Binder variants against bacterial large ribosomal subunit protein uL29

Target, bacterial ribosomal protein uL29: MKGKLDELTIDELQRTLQEAKEELRKERFKRTVSRVENPKKALQLKKQIARILTLLREYELGKRTLRSK

Starting minibinder: SEEQKRKVRKILLKTRKEDLKDVEAGGPYGIDAIFLLAFEPRNIPAEDMGKKYLKLRKKLGKAVDKDKDKAAKYAKEILKLEIKALEKELA

All structures and outcomes here are computed predictions, not laboratory measurements.

The first mutant makes the replacement E40N in the starting design, which serves as the initial baseline. Binder E40 lies in a loop and grazes target L53. Predicted affinity falls, so E40 stays. The mutant cannot be placed reliably on the target; the lost negative charge may matter, but so light a contact does not explain the drop.

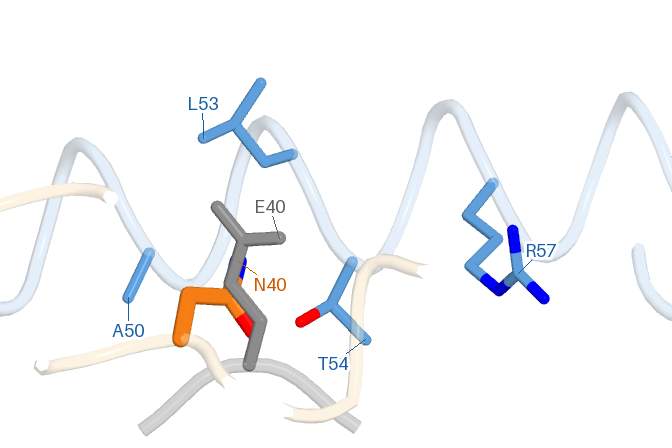
E40N is shown with the old side chain in gray, the new one in orange, and target A50, L53, T54 and R57 in blue. Each close-up shows one of several predicted models, with close polar atoms joined by dashes; the text follows the consensus of the predictions, so the two can differ.

Q4I changes a helix 1 glutamine that rests against target I10 and Y59 and hydrogen bonds to the latter. The modelled interaction is about as strong as before, and the baseline keeps Q4. The isoleucine only brushes target Y59, which suggests that the hydrogen bond contributes little overall.

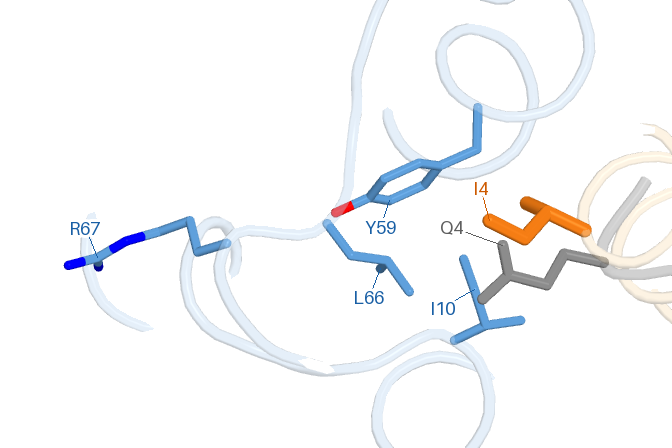
Q4I is shown with target I10, Y59, L66 and R67.

I11S and L12M come together in helix 1, where binder I11 lies against target Q14 and binder L12 against target R57. Predicted affinity falls sharply, and neither is kept. No dependable arrangement of the complex emerges. Serine removes nonpolar surface and methionine trades a branched side chain for a flexible one, so either could loosen the fit.

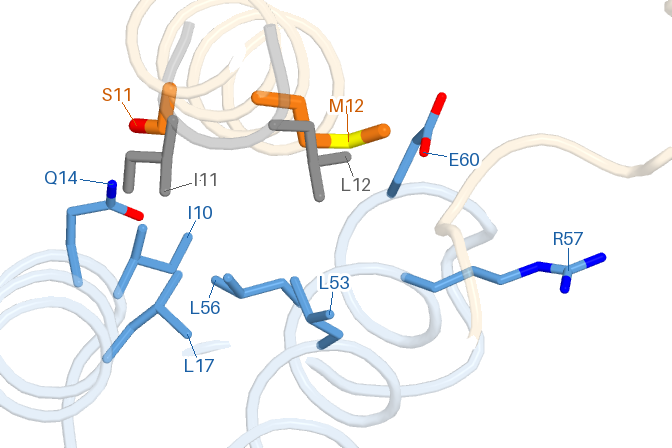
I11S and L12M are shown with target residues including Q14, L56 and R57.

E40D shortens the loop glutamate beside target L53 while preserving its charge. The modelled interaction gets weaker, leaving the baseline as it was. The new contacts are uncertain, but since aspartate and asparagine both fare worse, the reach of glutamate probably matters here and charge alone seems insufficient.

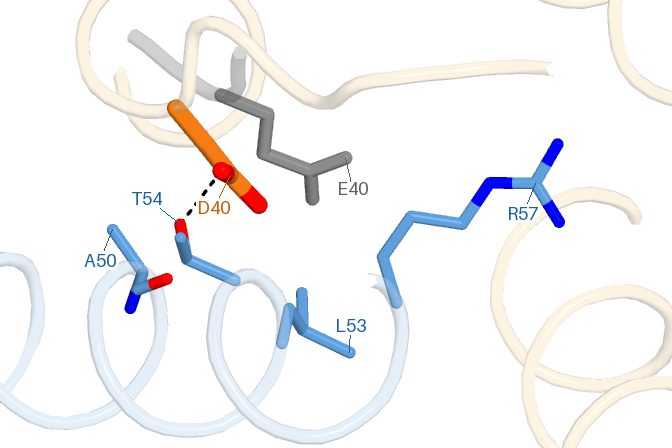
E40D is shown with target A50, L53, T54 and R57.

R9N replaces a helix 1 arginine that lies along target E60 and forms a salt bridge with it. This is expected to hurt binding, and R9 is retained. Although the mutant's placement is unresolved, a short, neutral asparagine cannot supply that charge pair, which is the likely cost.

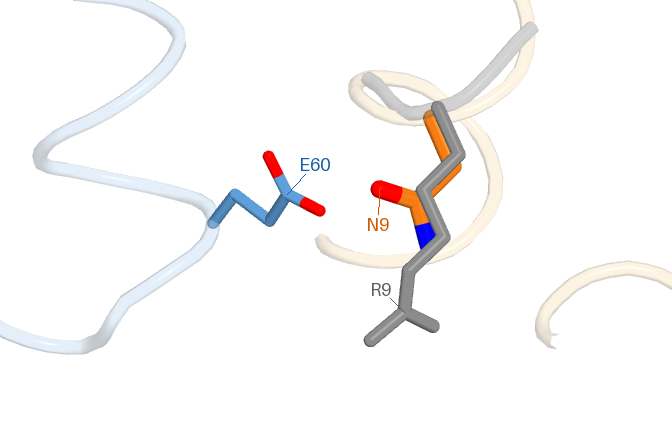
R9N is shown with target E60.

The next mutant combines I11S and E40D, altering the binder residues next to target Q14 and L53, respectively. Predicted affinity falls and the pair is set aside. There is no trustworthy geometry to inspect. The loss resembles that of E40D alone, hinting that L12M contributed to the larger drop earlier, though I11S has not been tested by itself.

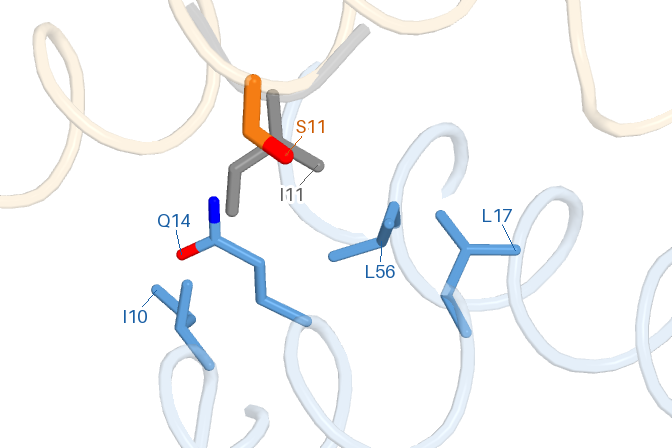
I11S is shown with target I10, Q14, L17 and L56, with the mutant laid onto the earlier design's pose.

D32E lengthens a helix 2 aspartate that sits against target L24 and R28 and forms salt bridges with target R28 and K46. The modelled interaction gets much weaker, so D32 remains. The binder no longer settles into a clear position. Because the charge is unchanged, the extra methylene probably pushes the carboxylate out of a closely fitted site.

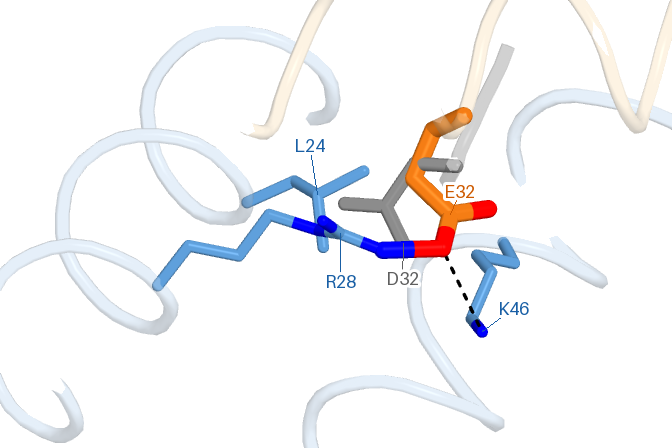
D32E is shown with target L24, R28 and K46.

F35E, a turn further along helix 2, replaces a phenylalanine in marginal contact with target K46. Predicted affinity rises, and this mutant becomes the baseline. Binder E35 forms salt bridges with target R28 and K46. An acid appears to suit this basic patch better than an aromatic ring that made little use of it.

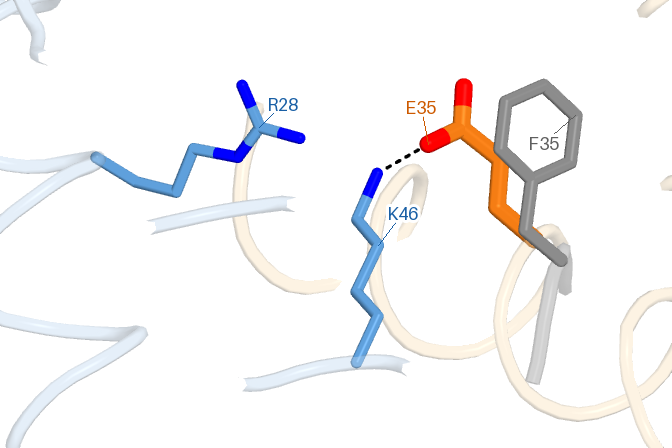
F35E is shown with target R28 and K46.

V23I enlarges a helix 1 residue that has no consistent contact with the target. Predicted affinity holds level with the F35E baseline, and the replacement is not adopted. The isoleucine also makes no lasting contact, which probably accounts for the neutral result, even though binder I44 now meets target E58.

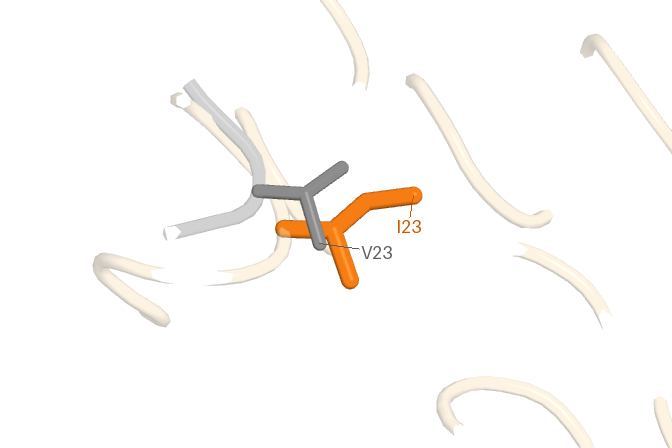
V23I is shown with no target residue near enough to draw.

V8I adds a carbon to a helix 1 valine nestled among target I10, L56, Y59 and E60. It is expected neither to help nor to hurt, so V8 stays. Isoleucine touches the same neighbours, suggesting that this largely nonpolar site accepts either branched side chain without rewarding the extra bulk.

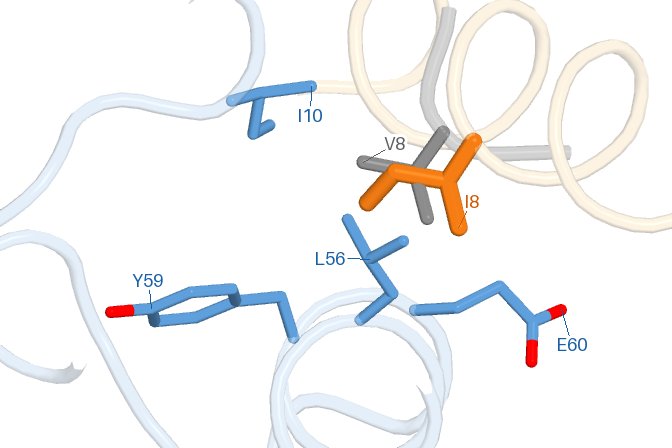
V8I is shown with target I10, L56, Y59 and E60.

L12A trims a helix 1 leucine that contacts target L56 and R57 in the current baseline. Predicted affinity falls steeply, and L12 is kept. The mutant has no reliable docking position. Alanine probably leaves a gap, and the earlier mutant containing L12M is consistent with a need for leucine's shape as well as its size.

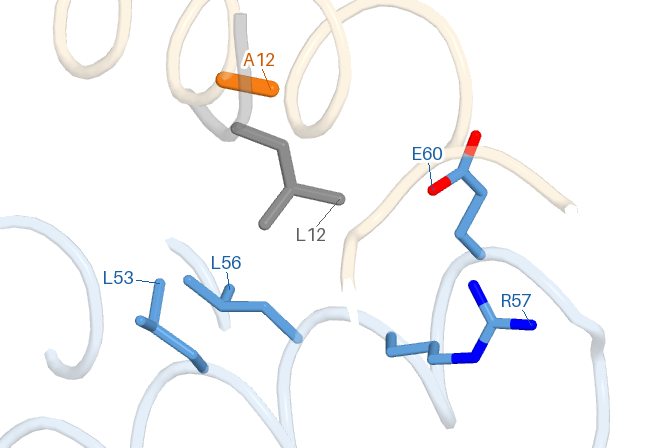
L12A is shown with target L53, L56, R57 and E60.

S1G and P45D are made together. Binder S1, at the N terminus, skims target Y59, while binder P45 in helix 3 leans on target L61 and K63. The modelled interaction gets much stronger, and both replacements join F35E in the baseline. Binder D45 contacts target R57 and L61 and forms a salt bridge with that arginine, while binder G1 makes a backbone hydrogen bond to target Y59.

Elsewhere, binder K5 reaches target Y59, and binder I44 meets target E58 and makes a backbone hydrogen bond to target K63. Binder E35 loses its bridge to target R28. The new charge pair is a plausible source of the gain, but the effects of the two replacements cannot be separated.

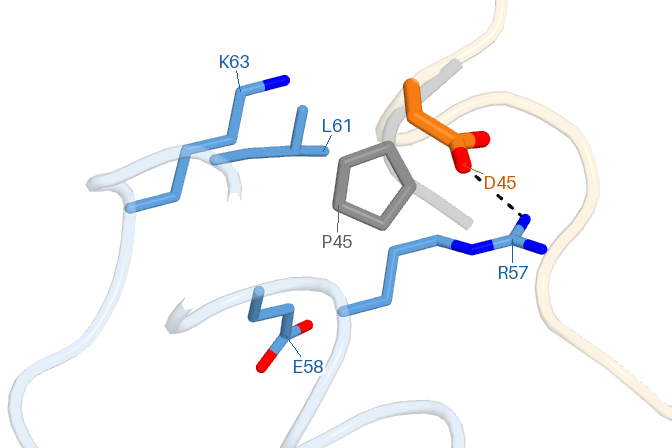
P45D is shown with target R57, E58, L61 and K63.

R16E reverses the charge of a helix 1 arginine that only just reaches target L53. This is expected to hurt binding badly, and the baseline is unchanged. The resulting complex is too uncertain to interpret, and the original contact does not explain such a loss. The arginine might help through electrostatics or by supporting the binder's own fold.

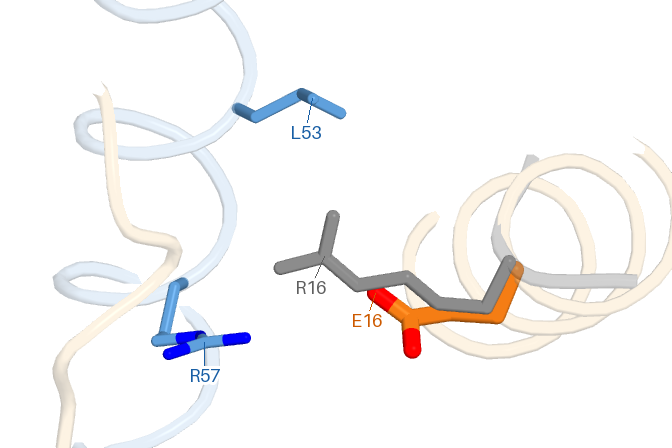
R16E is shown with target L53 and R57, with the mutant laid onto the earlier design's pose.

L36I moves the branch point of a helix 2 side chain lying against target K46 and I49. Predicted affinity rises, so I36 enters the baseline. It keeps those contacts and adds target A50, while binder D32 settles against target K46 and binder G1 loses its hydrogen bond. Branching nearer the backbone may fit this stretch of the target helix more closely.

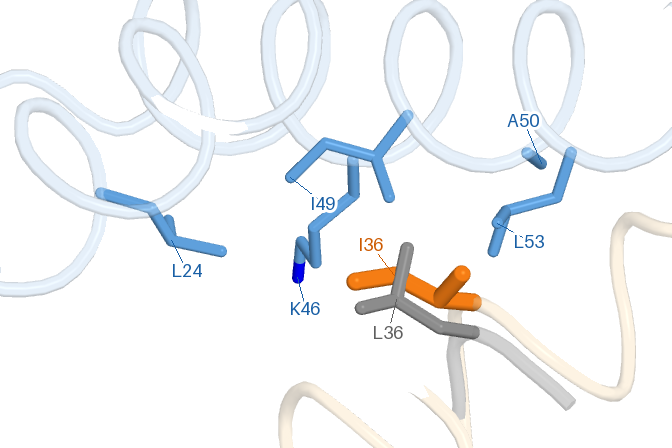
L36I is shown with target L24, K46, I49, A50 and L53.

E35D and I36S shrink adjacent helix 2 residues: the glutamate paired with target K46 and the isoleucine covering target K46, I49 and A50. Predicted affinity is essentially unchanged, and the baseline keeps E35 and I36. Binder D35 preserves the salt bridge, while binder S36 touches target K46 and hydrogen bonds to the target backbone at K46 and A50. These polar contacts may offset the lost nonpolar surface, although opposing effects of the two replacements could also cancel.

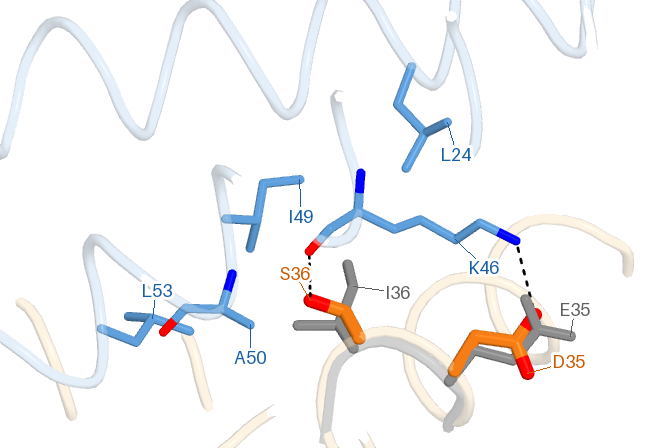
E35D and I36S are shown with target L24, K46, I49, A50 and L53.

E18S removes a helix 1 acid in glancing contact with target K21. The modelled interaction stays about the same, and E18 is left in place. The serine makes only faint contact with target R25, so this position seems peripheral.

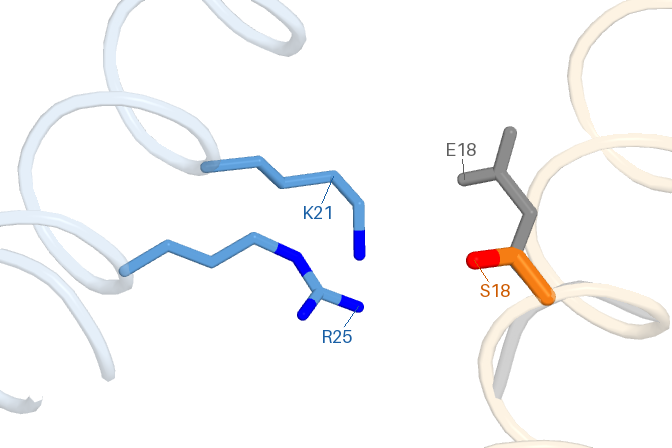
E18S is shown with target K21 and R25.

The best design overall carries S1G, F35E, L36I and P45D. Its predicted affinity is far higher than that of the start, and its interface is modelled with confidence.

Final sequence: GEEQKRKVRKILLKTRKEDLKDVEAGGPYGIDAIEILAFEPRNIDAEDMGKKYLKLRKKLGKAVDKDKDKAAKYAKEILKLEIKALEKELA

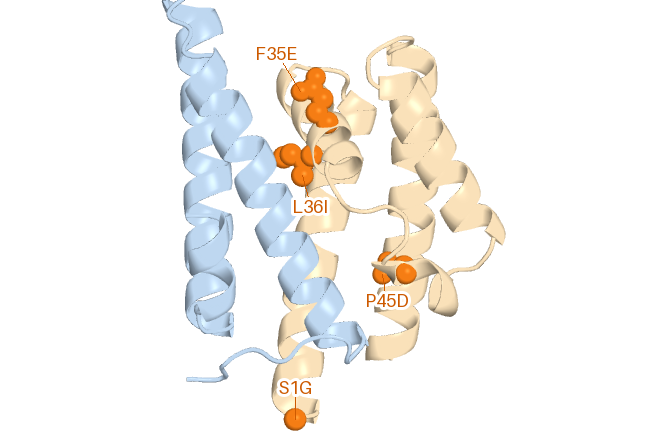
The whole final complex is shown with the target in pale blue, the binder in pale orange, and side chains that differ from the start as orange spheres.

The predictions favor a binder that combines nonpolar contact along the target's helices with well-placed charge pairs. On binder helix 1, that means valine or isoleucine at position 8 against target I10, L56 and Y59, leucine at 12 against target L56 and R57, and arginine at 9 opposite target E60. On helix 2, they favor aspartate at 32 between target R28 and K46, with another acid at 35. Binder position 36 does best when it reaches target A50, as isoleucine does and as serine does alongside D35. On helix 3, aspartate at 45 facing target R57 is favored, at least in combination with G1.

The predictions argue against lengthening binder D32, cutting back L12 or replacing R9 with a short neutral residue. They also disfavor shortening binder E40 or reversing the charge of R16, despite the sparse contacts at those sites. Binder positions 4, 18 and 23 tolerate the replacements tried but show no predicted gain from them.